# Designing a minibinder against the lactose-specific phosphotransferase enzyme IIA component

Target, the lactose-specific phosphotransferase enzyme IIA component from Bacillales: MDGIELASFEIISSVGAARSSIMEAMQFARQGQFKRAYEKIDEANAYLSDGHKKHVELIQKESSGDQITVTILFMHAEDQFMTTYSLRDVTYEMIAIWEELKSEERPRVK

Starting binder: QESSREEHKKAFQKLLKLFKKLVKEYKKLKKEGKSDEDLAKAAKKMIAKLRREKDKLISENSDNPYLAQELSEFADLMISYIEKNFLN

Predicted complex (target, then binder):
Amino acid sequence: MDGIELASFEIISSVGAARSSIMEAMQFARQGQFKRAYEKIDEANAYLSDGHKKHVELIQKESSGDQITVTILFMHAEDQFMTTYSLRDVTYEMIAIWEELKSEERPRVK
Amino acid sequence: QESSREEHKKAFQKLLKLFKKLVKEYKKLKKEGKSDEDLAKAAKKMIAKLRREKDKLISENSDNPYLAQELSEFADLMISYIEKNFLN
Repeated sequence: MDGIELASFEIISSVGAARSSIMEAMQFARQGQFKRAYEKIDEANAYLSDGHKKHVELIQKESSGDQITVTILFMHAEDQFMTTYSLRDVTYEMIAIWEELKSEERPRVK
Repeated sequence: QESSREEHKKAFQKLLKLFKKLVKEYKKLKKEGKSDEDLAKAAKKMIAKLRREKDKLISENSDNPYLAQELSEFADLMISYIEKNFLN
């Protein structure tokens, strides 16, 4: 397994962990546990940051004159990386909207 | 919590560590000049080991279906890699 294949598996690992945390965040939000939901988004951000570092290392390798062989595995890592960033952003907005809607449902004290 | 983040990281790292070890062992056998039949047997044993670790991780994380799903897909990707690159 060459260095690009290894980096691809490492990126997929970090992104997979991030995607799990994002989905867990939505679960906590559906249960009204918004503090826990945002904590899970923070966890996802840390995992995405780890994946981003590995991705930047690959880009820097290409910029230094090294050729990067594009494989289906590498393309899979890129697809998962980009789609998970979008999932995180959308999920954050959905949690915020859900939190606002739940606060409007609170009974008024007379 | 911080422990939840470490738990996720540890689960993916266990699977990745096993996969890297198995690939290293396979490459050692190939460098030693093992027959195609022996290499195919080794690749099938690698897949069996990854399936057992997959099932173990899914069971250990049965209360977190999202993590279990991501770990399962990650293991299946490793298995597919072995099938494509180490089996005919």

All structures and outcomes here come from computation, so "improved" and "reduced" refer to predictions and never to measured affinity.

## H8->N

The first design carried H8->N in binder helix 1, and predicted binding was improved. The histidine had hydrogen-bonded to target E24 and rested against Y47. Asparagine kept both interactions, touched target A17 and added a hydrogen bond to S21. Its compact amide can both donate and accept hydrogen bonds, which probably suited this polar patch. Next door, binder K9 gained a salt bridge with target D50. This became the working design.

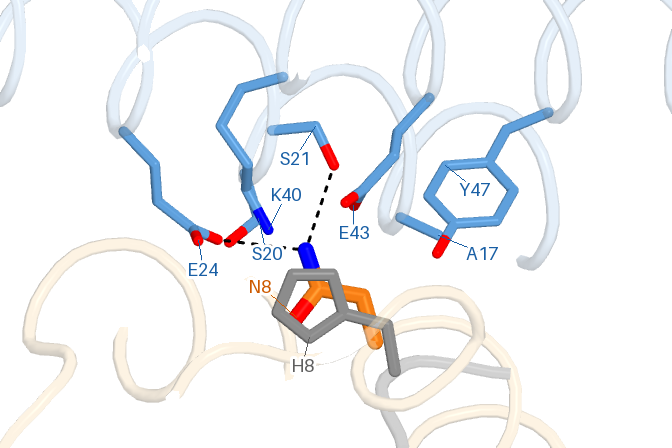
H8->N near target A17, S21, E24 and Y47, with the old side chain in gray, the new one in orange and target residues in blue. These views use one predicted model apiece and draw its polar contacts as dashes; a bond that most other predictions lack is treated as absent in the text.

## F12->Y

With F12->Y, also in helix 1, the modelled interface deteriorated sharply. Phenylalanine had lain across target S13, G16 and A17, whose small size exposes the helix backbone. Tyrosine covered the same residues and even hydrogen-bonded to the backbone of G16 and A17, but binder N8 lost its contacts with target A17 and S21. The hydroxyl may have been hard to accommodate without disturbing that neighbor. The mutation was dropped.

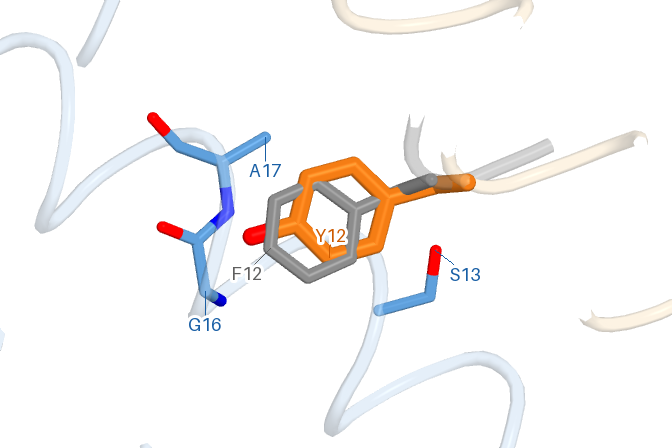
F12->Y beside target S13, G16 and A17.

## S4->V

Predicted binding was essentially unchanged by S4->V, in the binder's N-terminal loop. Serine had only grazed target E43 in the working design, and valine made no lasting contact, so there was apparently little to gain or lose. The working design kept S4.

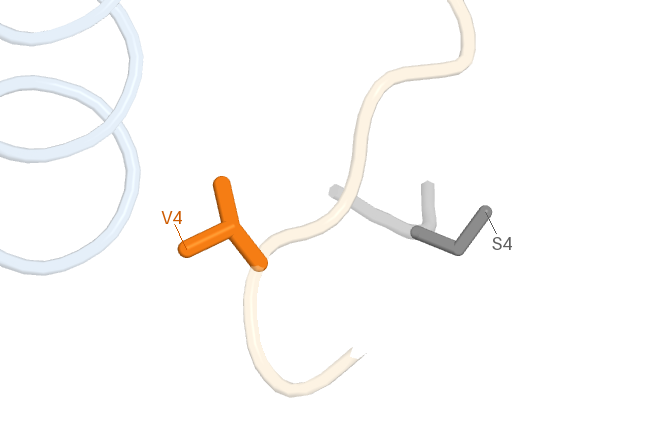
S4->V, with the old binder laid onto the new pose and no target residue close enough to draw.

## R5->A and F12->Y

Combining R5->A with F12->Y greatly reduced predicted binding. Binder loop position 5 was marginal in both forms: arginine brushed target E43, and alanine brushed E24. Y12 touched target S13 and G16 but no longer A17, while binder N8 lost A17 and Y47. Since F12->Y alone had caused a large loss, it could account for this result, leaving the effect of R5->A unclear. Neither was kept.

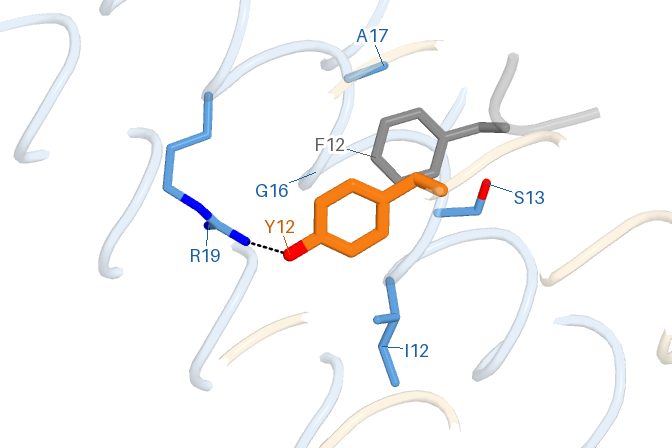
F12->Y among target I12, S13, G16, A17 and R19.

## Q1->V and K9->D

The modelled interface deteriorated when Q1->V and K9->D were made together. The binder's first residue only skimmed the target before and after. In helix 1, K9 had leaned against target Y47 and paired with D50, whereas aspartate lost the salt bridge and scarcely reached Y47. Placing a negative charge near D50 was the likelier cause, although it was not tested alone. Binder R5 picked up contacts with both target residues, but this did not rescue the design, which was set aside.

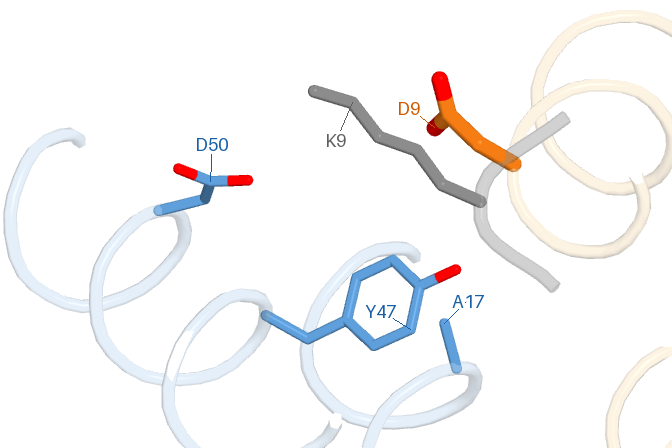
K9->D near target A17, Y47 and D50.

## F74->L

F74->L, in binder helix 3, reduced predicted binding. The phenylalanine ring had contacted target F9, I12 and S13, but leucine reached only S13. Binder N8 also lost its hydrogen bonds to target S21 and E24. Leucine is hydrophobic too, so the loss suggested that size and shape mattered on this patch. F74 stayed.

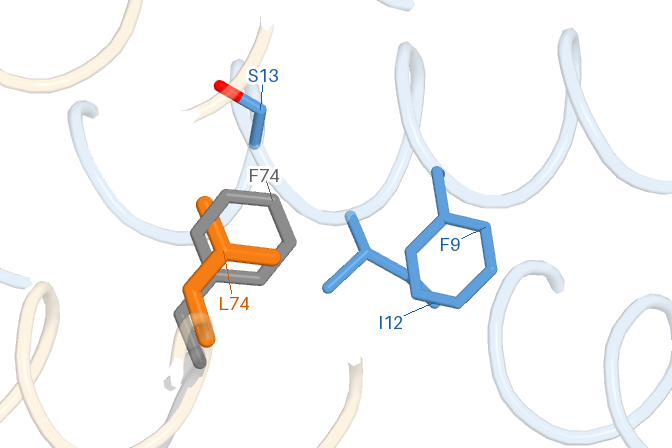
F74->L beside target F9, I12 and S13.

## F12->M and K20->A

The next design paired F12->M with K20->A, both in helix 1, and predicted binding was improved. Methionine covered target S13, G16 and A17, as phenylalanine had. Alanine gave up the lysine's contact with target L6 and its salt bridge with E10. Elsewhere, binder N8 gained a hydrogen bond to target S20, binder L16 met target F9, and binder V23 met target M1, although binder L67 and E70 lost some packing against target S20.

A flexible, nonpolar methionine may have let the helix settle more comfortably than either aromatic residue did. Neither mutation was tested alone, however, so the credit belonged to the pair. Both entered the working design.

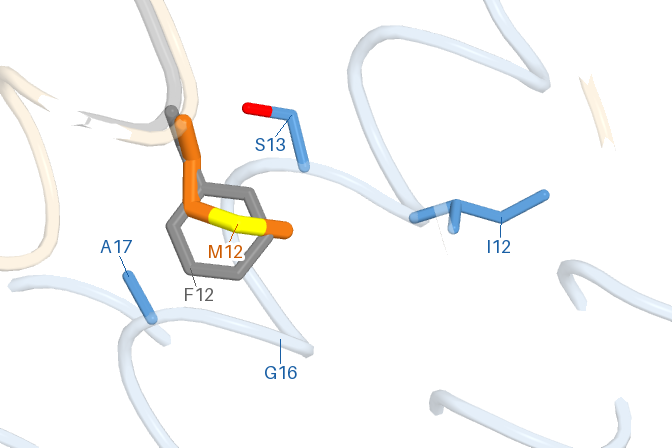
F12->M beside target I12, S13, G16 and A17.

## N64->Y and E73->L

Predicted binding fell with N64->Y and E73->L. In the loop before binder helix 3, N64 had touched target E24 and hydrogen-bonded to it; tyrosine kept the contact without the bond. Binder position 73, within helix 3, had no persistent target contact as either residue. The lost hydrogen bond was a plausible cause, though an indirect effect of leucine could not be excluded. Both mutations were discarded.

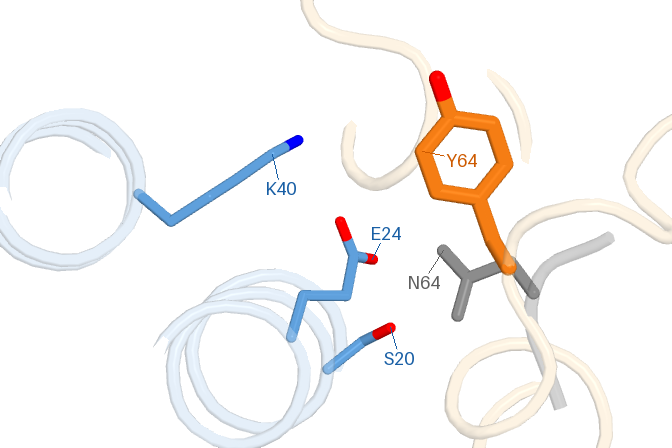
N64->Y near target S20, E24 and K40.

## E6->N

E6->N left predicted binding about the same. In the binder's N-terminal loop, glutamate had lightly touched target E43 and Y47, and asparagine lightly touched only Y47. Binder Y66 gained a hydrogen bond to target Q27, with no evident benefit. Position 6 seemed peripheral, and the working design retained E6.

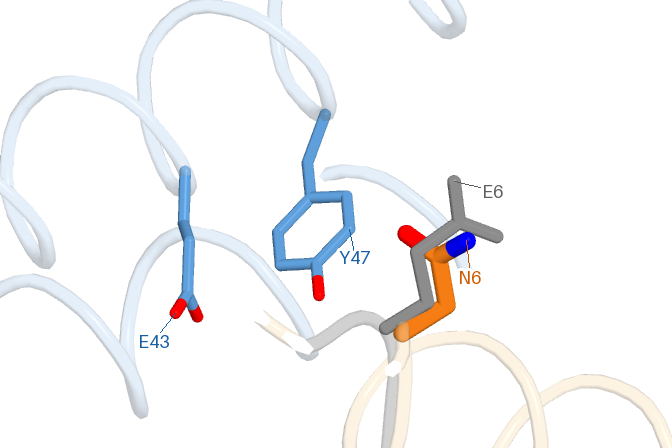
E6->N near target E43 and Y47.

## E7->M and F19->E

A large drop in predicted binding followed E7->M and F19->E, both in helix 1. E7 had made only glancing contact with target E43 and Y47, and methionine made none that lasted. F19 had nestled against target M1 and F9, while glutamate retained only F9. Putting a carboxylate against these nonpolar side chains was probably costly, though the pairing left that unproven. The binder's K9 salt bridge with target D50 also disappeared. Neither mutation was carried forward.

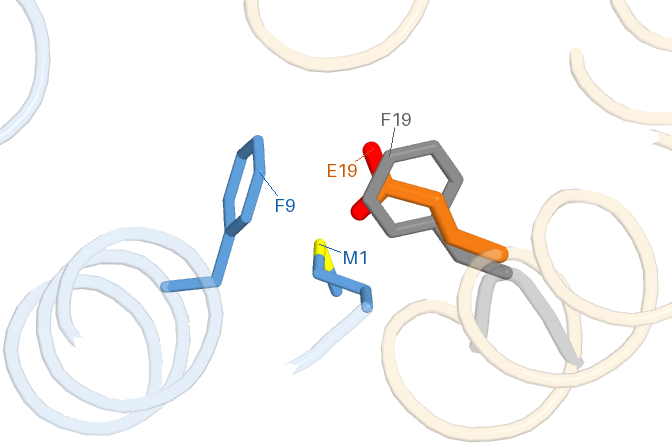
F19->E beside target M1 and F9.

## E6->V and L67->S

With E6->V and L67->S, the modelled interface deteriorated markedly. Valine at binder position 6 still brushed target Y47. In helix 3, serine preserved the hydrogen bond that L67 had made to target S20, which used the binder's backbone. These local contacts did not explain so large a loss. Binder N8 and M12 both lost touch with target A17, hinting at a shift of helix 1 that could not be assigned to either mutation. The working design stayed as it was.

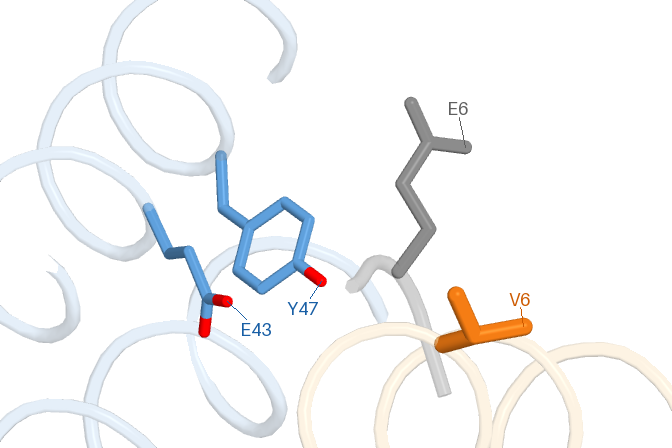
E6->V near target E43 and Y47.

## K9->R

After K9->R, predicted binding was effectively unchanged. Like lysine, arginine lay against target Y47 and formed a salt bridge with D50. Together with the earlier aspartate design, this suggested that binder position 9 was suited to a long, positively charged side chain of either kind. Lysine was retained.

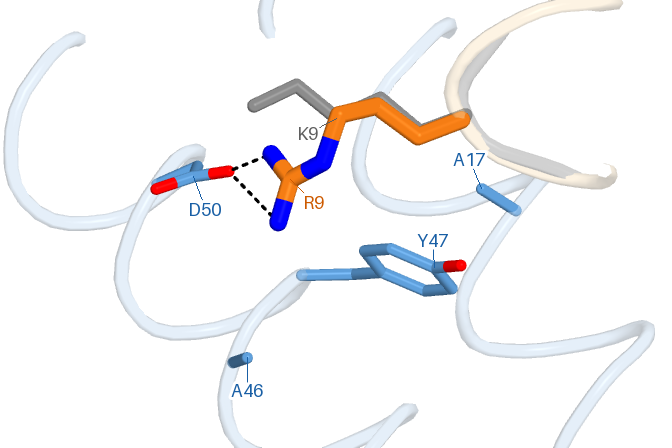
K9->R near target A17, A46, Y47 and D50.

## F19->V and E70->A

Predicted binding was strongly reduced by F19->V together with E70->A. Valine at binder position 19 kept target M1 but lost F9. In binder helix 3, E70 had contacted target G16 and R19 and formed a salt bridge with the latter; alanine only grazed G16. Binder N8 also lost its hydrogen bonds to target S20 and S21. Both shorter side chains gave up interactions, so either or both could have been responsible. The pair was rejected.

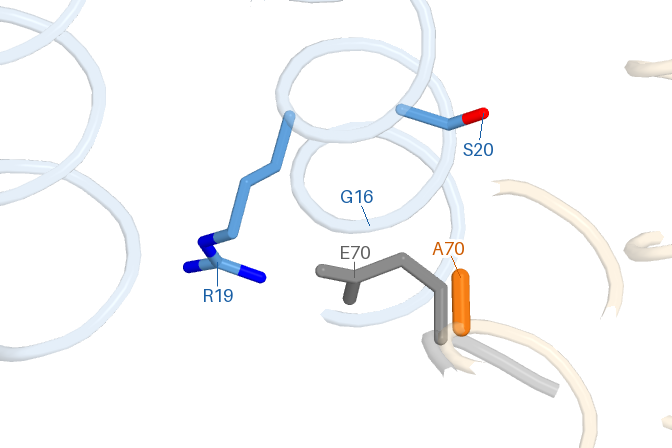
E70->A near target G16, R19 and S20.

## E70->L

On its own, E70->L caused a severe deterioration of the modelled interface. The binder could not be placed reliably on the target, so no new contacts could be read. Leucine is close to glutamate in size but, like alanine, cannot pair with target R19, which suggested that the negative charge mattered. E70 remained.

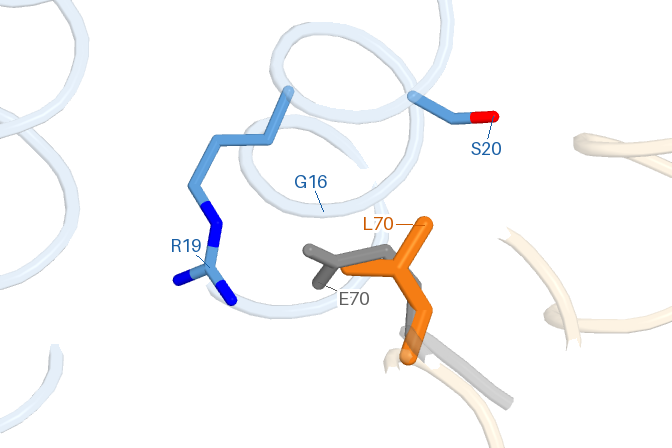
E70->L with target G16, R19 and S20.

## M78->G

M78->G, in helix 3, made no appreciable difference to predicted binding. Methionine had been only at the fringe of target F9, and so was glycine. A few contacts shifted elsewhere, but this side chain apparently contributed little to the interface. Glycine generally destabilizes helices, so this tolerance need not extend to folding. The working design kept M78.

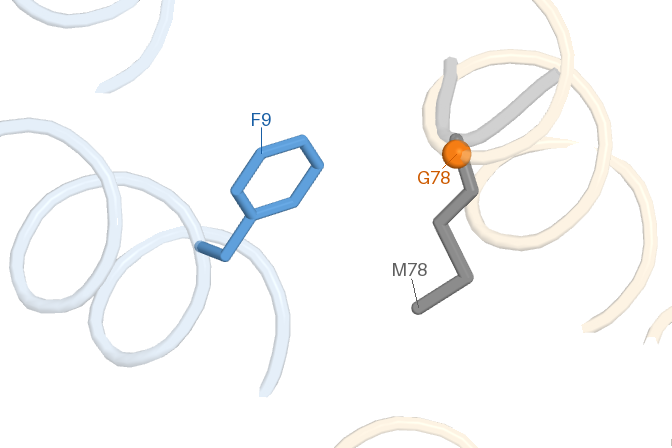
M78->G near target F9.

## L16->I and E73->Q

The design with L16->I and E73->Q showed greatly reduced predicted binding. In binder helix 1, L16 had contacted target F9 and E10; isoleucine touched E10 and S13 instead. Binder position 73 again made no stable target contact, and binder N8 lost target A17, S20 and S21. Isoleucine branches closer to the backbone and may have altered how the helix sat. Both designs that changed E73 had fared worse, however, so a role for that residue remained possible. Neither mutation was adopted.

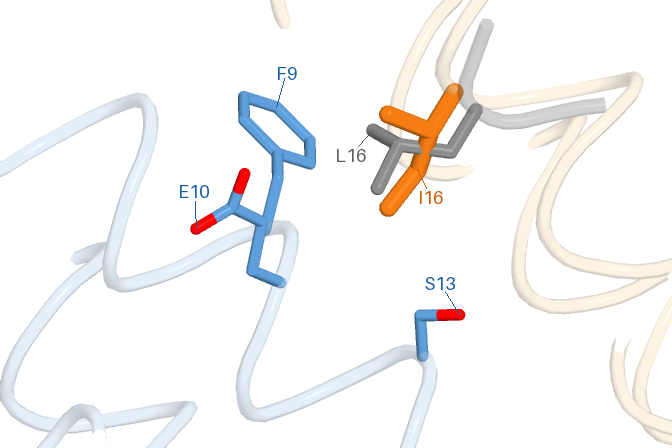
L16->I beside target F9, E10 and S13.

## F74->W

F74->W reduced predicted binding drastically. Where phenylalanine had fitted against target F9, I12 and S13, the tryptophan design yielded no trustworthy binding arrangement. The larger ring may have been too bulky. Since the smaller leucine had also done worse, the site appeared to favor phenylalanine's size and shape, and F74 was kept.

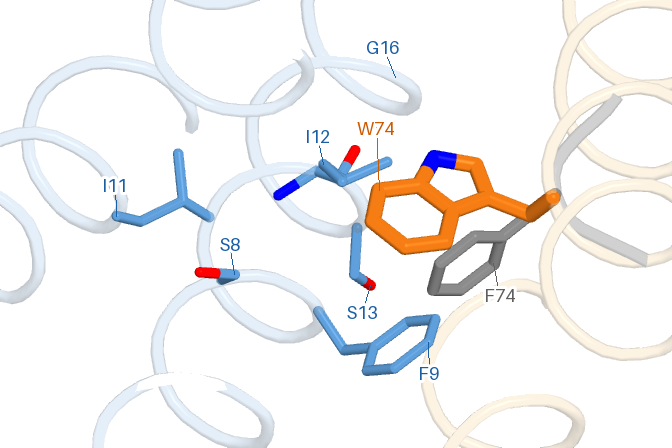
F74->W, with the variant laid onto the earlier design's pose, among target F9, I12, S13 and G16.

## The final design and what the target wants

The best design carried H8->N, F12->M and K20->A. Its predicted binding was greatly improved over the start, and its interface was modelled with confidence.

Final binder: QESSREENKKAMQKLLKLFAKLVKEYKKLKKEGKSDEDLAKAAKKMIAKLRREKDKLISENSDNPYLAQELSEFADLMISYIEKNFLN

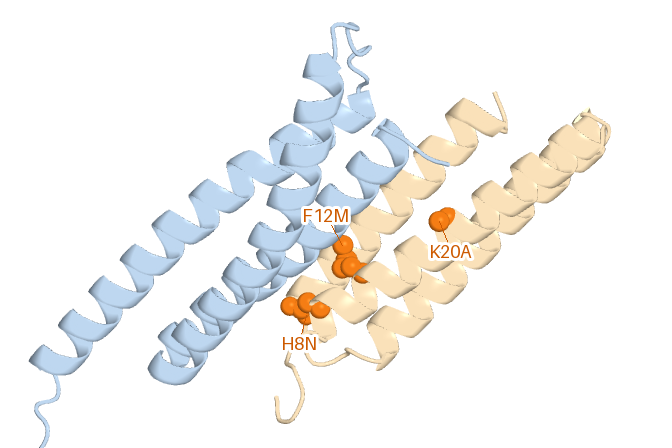
The whole final complex, with the target in pale blue, the binder in pale orange and side chains that differ from the start as orange spheres.

The predictions favored nonpolar cover for target M1, F9 and I12, supplied by binder L16, F19 and V23 in helix 1 and F74, L77 and Y81 in helix 3. Phenylalanine was the best residue tried at 74; the evidence for L16 and F19 came from paired mutations, and V23, L77 and Y81 were never varied. Over target S13, G16 and A17, binder position 12 did best as methionine, in combination with A20.

Around this core, the predictions favored matched polar partners: a small amide at binder position 8 for target S20, S21 and E24, and probably another at 64 for E24. They also favored lysine or arginine at binder position 9 for target Y47 and D50, and glutamate at 70 for target R19. Many weaker designs lost N8 contacts even when the mutation lay far away, suggesting that this network was sensitive to the fit of the whole binder.

The clearest things to avoid in the models were tyrosine at binder position 12, leucine at 70, and leucine or tryptophan at 74. Paired mutations also cautioned against acidic residues at 9 or 19. Single mutations at the peripheral positions 4, 6 and 78 left predicted binding about where it was.